# Design review: a minibinder for a MarR family regulator

The target is a DNA-binding transcriptional regulator of the MarR family.

Target sequence: MPLDPPAHVRDGYLLLTTAARLVQRRLDDALAPLGLTRAAVIALKAVSPRPLNQEQLAAVVHVQSQTLGRVVARLESGGLVSRKRNPHDRRQFQVEITHAGEAALSAAREAESAAVPADFDGWEILRDQLSHFVNSFQSPRRAGG

Starting binder sequence: SLFDNFTALQLIYLAAALLGDKSVYKLDVDEGADEDDDEGDDEENREAFLAWFSDVFPDVPNAEELVTAFFRAR

Backbone model:
Amino acid sequence: MPLDPPAHVRDGYLLLTTAARLVQRRLDDALAPLGLTRAAVIALKAVSPRPLNQEQLAAVVHVQSQTLGRVVARLESGGLVSRKRNPHDRRQFQVEITHAGEAALSAAREAESAAVPADFDGWEILRDQLSHFVNSFQSPRRAGG
Amino acid sequence: SLFDNFTALQLIYLAAALLGDKSVYKLDVDEGADEDDDEGDDEENREAFLAWFSDVFPDVPNAEELVTAFFRAR
Repeated sequence: MPLDPPAHVRDGYLLLTTAARLVQRRLDDALAPLGLTRAAVIALKAVSPRPLNQEQLAAVVHVQSQTLGRVVARLESGGLVSRKRNPHDRRQFQVEITHAGEAALSAAREAESAAVPADFDGWEILRDQLSHFVNSFQSPRRAGG
Repeated sequence: SLFDNFTALQLIYLAAALLGDKSVYKLDVDEGADEDDDEGDDEENREAFLAWFSDVFPDVPNAEELVTAFFRAR
């Protein structure tokens, strides 16, 4: 009585989700000495090109409003962003990246890049197979188009 | 193909997200509270996914249409 999917299908699912979690943990561990979380890095990336108000930032860093407030407060406390009143609407403020914030963002990108084993011989083959796998979620063929 | 210029790391994250691992794109789900009843609706999850997707895959044209297609295919 076949009660479970074939072992290779179950193993593939587990390996993919495990791989994602292991990479995520390595990246989080690389950011921890910098005092940064993933949410903080996304917030810094979002305000790097230009200041954003709270509504604009919430749209990019899709987290609960309480979490966003803590992320911004921690970044401001560390000197990585500053809050300035909007000169066109003094009831709002904008979050602006500082020079220290730019340096922190650059360091975060370098730390993340260094955390992943670049010398694994199978990256190209793995990328090709992952691309095929991901494309299967769009549809078996162009749907409705 | 569309993903020819992306690394295996980017694709590993995308594959996990498409398999239902919401922690990839919902940054405050690390406690697992949203998995039971999923207080967020499909639109909230799609918006979170789109924000994450646009950050990780910045050069994909028509990202919103593509993300919507991913959610329909699930």

Every structure and binding outcome here comes from prediction, and none is measured.

1. The first candidate changes leucine 9 to glutamate in the binder's first helix. The starting design has no reliable pose, so the leucine's partners are unknown. This binder is predicted to bind more weakly than the start, which remains the incumbent. Its pose is also uncertain, so contacts cannot explain the loss.

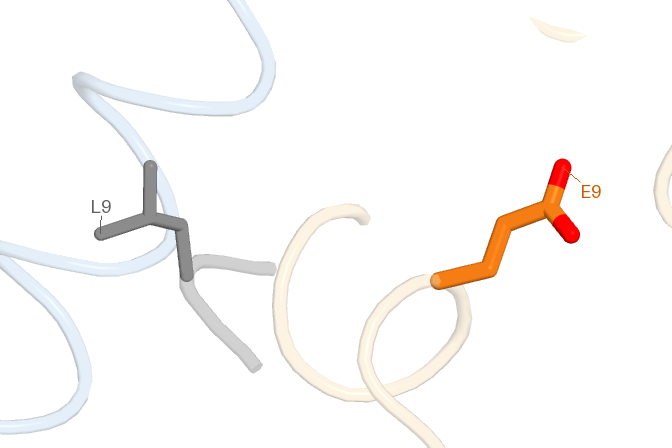
Leucine 9 to glutamate, overlaid with the old side chain gray and the new orange; target residues, blue in close-ups, are too distant to appear. The close-ups each come from a single predicted structure, whose polar contacts are dashed; the text counts only contacts that most of the models share.

2. Valine 24 to glutamine alters a loop residue whose contacts are likewise unknown. When this edit enters the incumbent, predicted binding declines. No trustworthy pose emerges to suggest why, and valine stays.

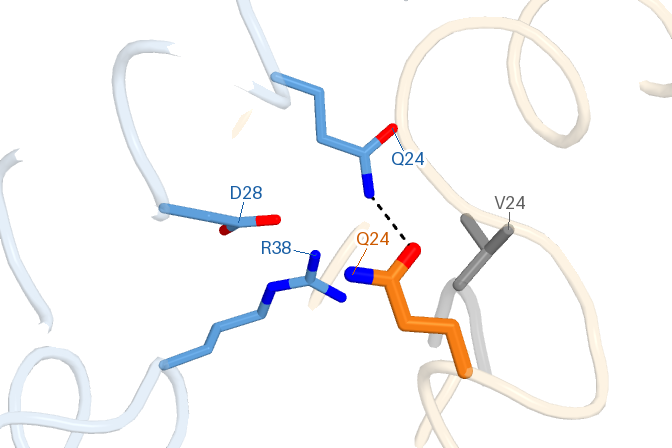
Valine 24 to glutamine, overlaid near target Gln24, Asp28 and Arg38.

3. Isoleucine 12 to leucine edits the first helix, again with no established contacts. The predicted change in binding is an increase, and this candidate becomes the incumbent. Leu12 rests against target Ala19 and Ala20. Moving the side chain's branch away from the backbone probably suits both the binder's helix and the surface formed by these small alanines.

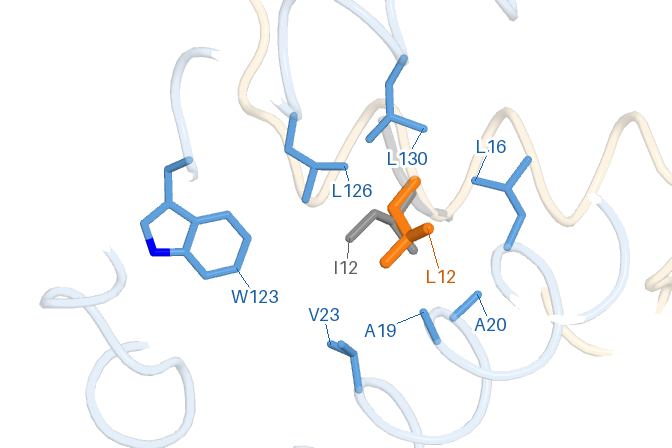
Isoleucine 12 to leucine, among target residues including Leu16, Ala19, Ala20 and Leu130.

4. Aspartate 55 to isoleucine replaces a second-helix residue with no consistent target partner. With this edit, the binder ends up binding far better in the prediction, and it takes over as incumbent. Ile55 packs against target Lys45, Ala46 and Val60, plausibly adding a hydrophobic anchor. Elsewhere, binder Leu11 gains target Arg127, and binder Ala16 and Asp21 gain target Thr17. Binder Leu9 leaves target Val116 and Trp123, and binder Asp28 leaves target Thr67, so a wider shift may contribute.

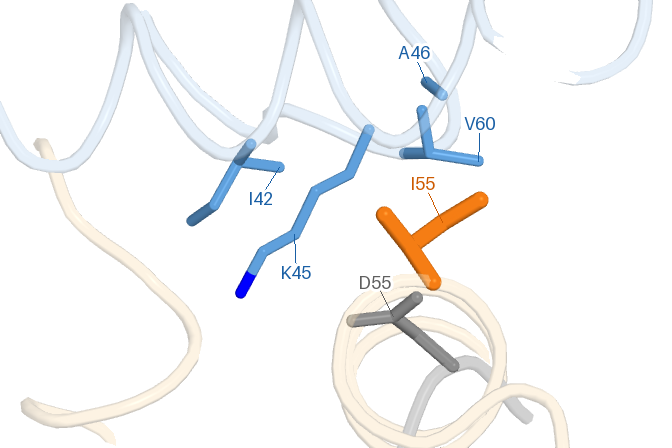
Aspartate 55 to isoleucine, beside target Ile42, Lys45, Ala46 and Val60.

5. Leucine 12 to tyrosine changes a residue now touching target Ala19, Ala20 and Leu130. Predicted binding after this edit is greatly reduced, and leucine stays. The binder can no longer be placed reliably, which suggests that the site cannot accommodate a large ring with a polar tip.

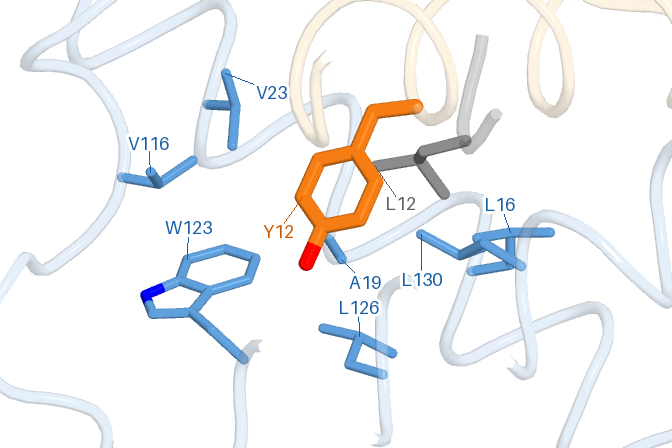
Leucine 12 to tyrosine, among target residues including Ala19, Val23, Trp123 and Leu130.

6. Leucine 19 to proline replaces a first-helix residue lying against target Tyr13, Leu16, Thr17 and Phe133. The edit leaves the modelled hold about as it was and is not kept. Proline retains only target Tyr13 and Thr17, while binder Ala15 picks up target Leu16 amid other shifts. That compensation, and a position near the helix's end, may explain why proline is tolerated.

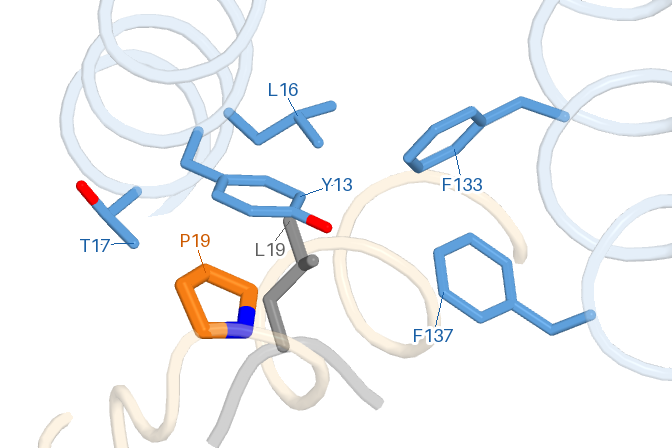
Leucine 19 to proline, with target Tyr13, Leu16, Thr17, Phe133 and Phe137.

7. Phenylalanine 6 to isoleucine edits a loop residue whose backbone hydrogen-bonds to target Arg127. This candidate is expected to bind more weakly than the incumbent and is dropped. The backbone bond survives, but binder Phe70 and Arg74 lose contact with target Phe137, which binder Ala73 now meets. The ring at position 6 may help position the binder's far end.

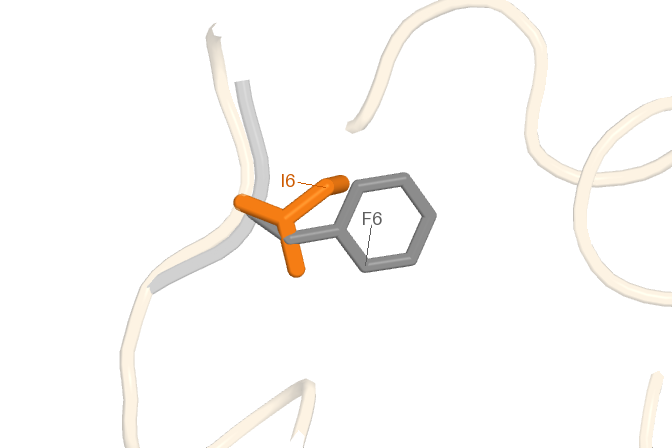
Phenylalanine 6 to isoleucine, with no target residue near enough to draw.

8. Aspartate 21 to proline alters a loop residue that touches target Thr17 and forms a salt bridge with target Arg21. When proline is introduced, computed binding declines sharply, so aspartate stays. No dependable pose remains. The lost charge pairing, the constrained backbone or both could be responsible.

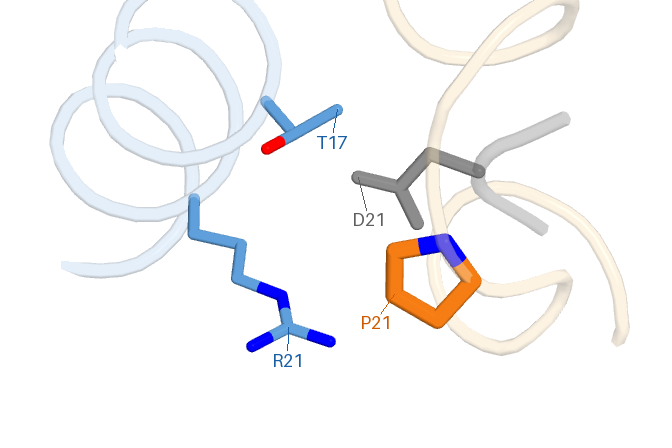
Aspartate 21 to proline, beside target Thr17 and Arg21.

9. Phenylalanine 70 to valine changes a third-helix residue contacting target Val134, Asn135, Phe137 and Gln138. The prediction registers an increase in binding, making this candidate the incumbent. Val70 keeps only Val134 and Gln138, but binder Leu11 now reaches target Val134, and binder Leu27 forms a backbone-to-backbone hydrogen bond with target His62. The smaller side chain may let the whole binder settle more closely.

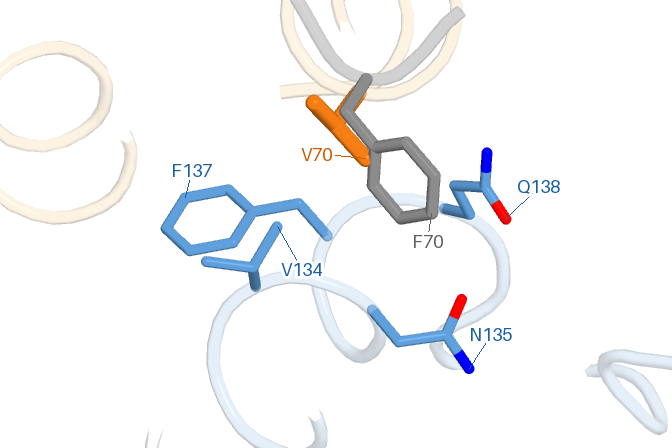
Phenylalanine 70 to valine, with target Val134, Asn135, Phe137 and Gln138.

10. Alanine 8 to leucine edits the first helix where it meets target Trp123 and Arg127. As for predicted binding, the candidate ends up worse and is set aside. Leucine keeps both partners and adds target Leu126. Despite the extra contact, its bulk probably hinders the close approach that alanine allows.

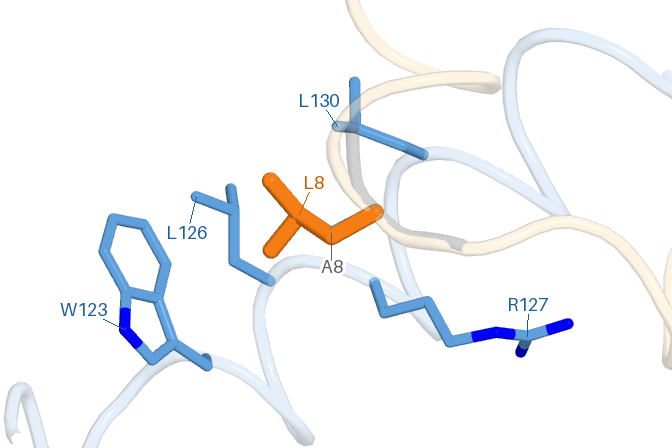
Alanine 8 to leucine, facing target Trp123, Leu126, Arg127 and Leu130.

11. Tyrosine 13 to arginine replaces a residue of the binder's first helix that hydrogen-bonds to target Gln24. Modelled binding after the edit is much reduced, and the incumbent stands. Arginine loses that bond and only grazes target Leu27. Among other rearrangements, the backbone bond to target His62 disappears. A flexible, charged chain seems a poor substitute for a hydroxyl held on a rigid ring.

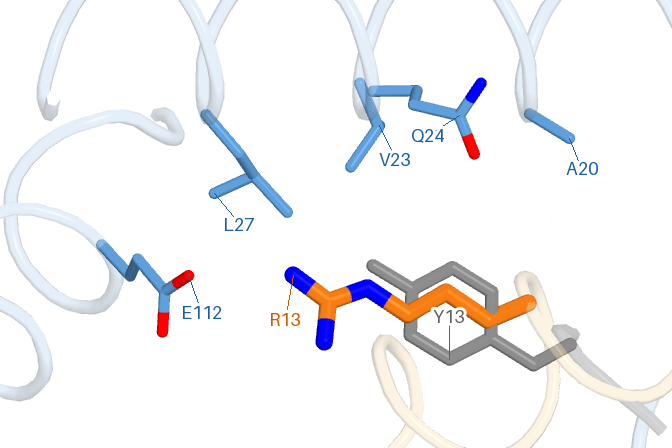
Tyrosine 13 to arginine, near target Ala20, Val23, Gln24, Leu27 and Glu112.

12. Aspartate 28 to leucine changes a binder loop residue that touches target Val63 and hydrogen-bonds to the backbone of target Gln64. The edit leaves the predicted grip essentially unchanged and is not adopted. Leucine lies against target Ala39, Val63 and Thr67, while the loop's bonds to Gln64 and His62 are lost. New packing may roughly repay the lost hydrogen bonds.

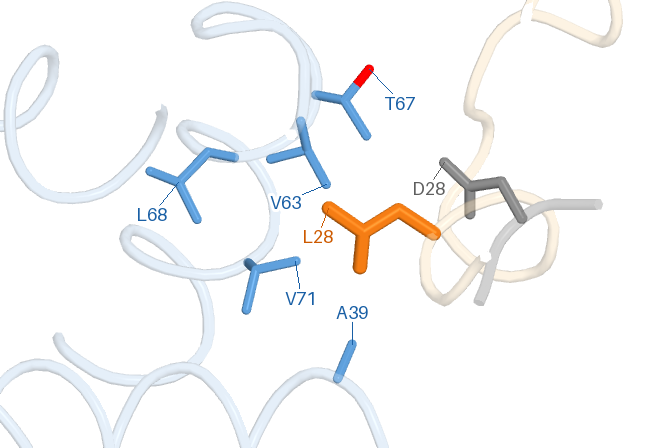
Aspartate 28 to leucine, overlaid near target Ala39, Val63, Thr67, Leu68 and Val71.

13. Leucine 27 to tyrosine edits the neighboring binder residue, which contacts target Arg38, Ala39, Ile42 and Val63 and bonds to the His62 backbone. This candidate is predicted to bind about as strongly as the incumbent, which is retained. Tyrosine keeps Ala39 and Val63 and bonds instead to the backbone of target Val61, apparently an even trade.

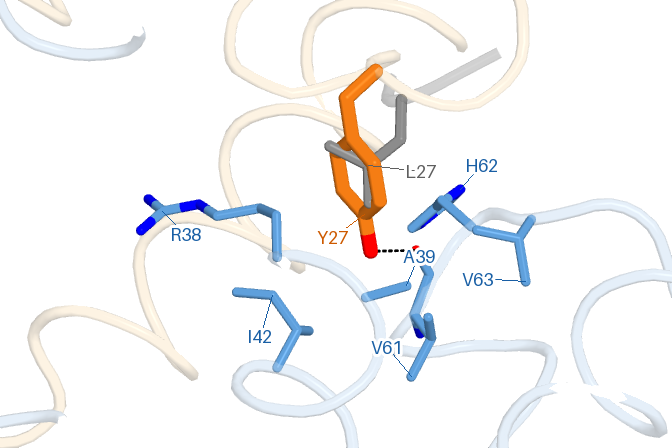
Leucine 27 to tyrosine, with target Arg38, Ala39, Ile42, Val61, His62 and Val63.

14. Leucine 2 to lysine alters an N-terminal loop residue that only brushes target Asn135 and Gln138. When it is introduced, predicted binding holds steady, and the edit is not carried forward. Lysine is just as peripheral, which probably explains the indifference. Binder Ser1 gains a hydrogen bond to target Asn135, while binder Leu11 loses target Val134.

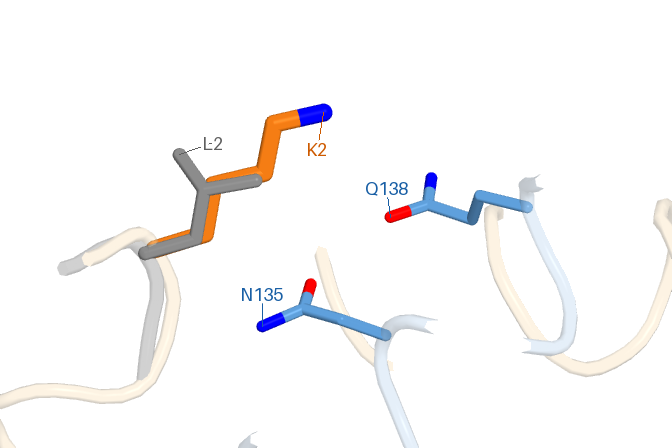
Leucine 2 to lysine, near target Asn135 and Gln138.

15. Alanine 48 to phenylalanine changes a second-helix residue resting on target His62. The computed change in binding is negligible, so alanine stays. The ring meets the same histidine and finds no further partner, while binder Ala51 loses target Val60. There seems to be room for bulk here but little reward.

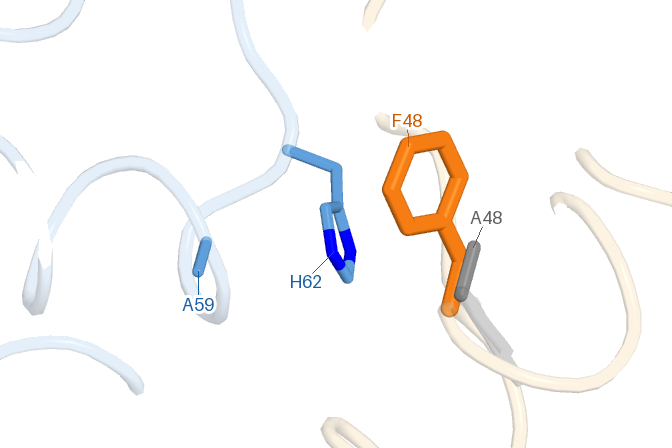
Alanine 48 to phenylalanine, beside target Ala59 and His62.

16. Alanine 8 to methionine returns to the position facing target Trp123 and Arg127. This candidate ends up with worse predicted binding and is dropped. Methionine also reaches target Leu126 and Leu130, but binder Leu12 loses target Leu16. As with leucine at position 8, a larger side chain appears to disturb the fit between helices.

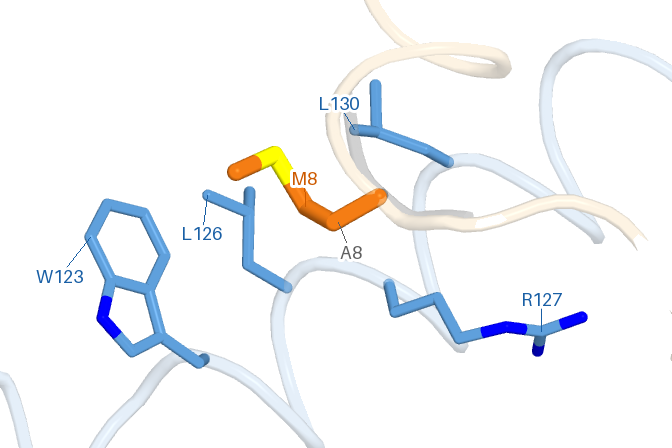
Alanine 8 to methionine, facing target Trp123, Leu126, Arg127 and Leu130.

17. Phenylalanine 6 to glutamate revisits the loop residue whose backbone bonds to target Arg127. Expected binding after this edit is severely reduced, and phenylalanine stays. Glutamate makes no lasting target contact, binder Phe3 loses its own bond to Arg127, and binder Asp4 comes close to the like-charged target Glu124. Together with the isoleucine result, this suggests that the ring organizes the N-terminal loop and its surroundings.

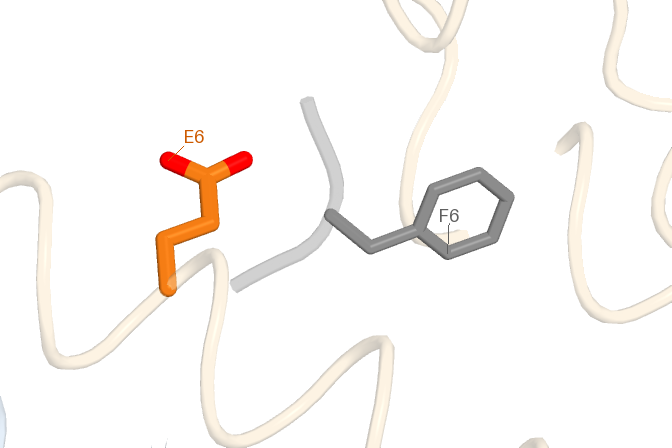
Phenylalanine 6 to glutamate, overlaid, with no target residue within drawing range.

The best design overall is candidate 9, which carries isoleucine 12 to leucine, aspartate 55 to isoleucine and phenylalanine 70 to valine. It is predicted to bind far better than the start, with a confidently modelled interface.

Final binder sequence: SLFDNFTALQLLYLAAALLGDKSVYKLDVDEGADEDDDEGDDEENREAFLAWFSIVFPDVPNAEELVTAVFRAR

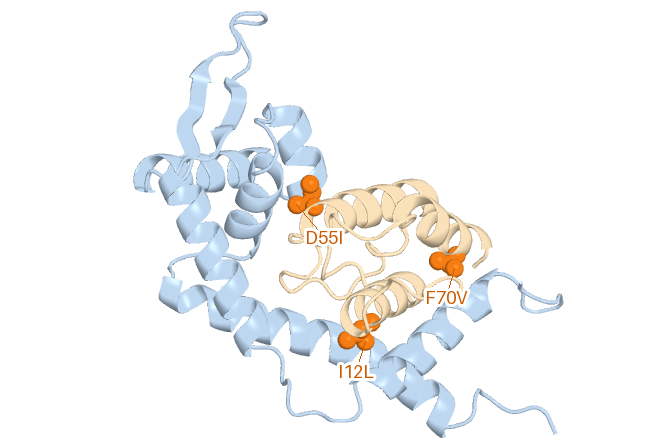
The final complex, with the target pale blue, the binder pale orange and side chains that differ from the start as orange spheres.

The predictions favor a binder whose first helix presents a closely fitted nonpolar face to the target's helices around Leu16 to Val23 and Trp123 to Phe137. On that face they prefer a small alanine at position 8 and leucine at 12, supported by Leu11, Ala15 and Leu18. They also favor hydrophobic isoleucine at binder position 55, against target Lys45, Ala46 and Val60, and compact valine at 70, beside target Val134 and Gln138.

The polar links that appear worth preserving join binder Tyr13 to target Gln24, binder Asp21 to target Arg21, and the binder's N-terminal backbone to target Arg127, with phenylalanine kept at position 6. Binder positions 2, 19, 27, 28 and 48 each tolerate the one replacement tried, without predicted gain. The predictions argue against bulk at 8, tyrosine at 12, arginine at 13, proline at 21, glutamine at 24, isoleucine at 6 and glutamate at 6 or 9. On this target, they reward a side chain that fits more than one that simply touches more residues.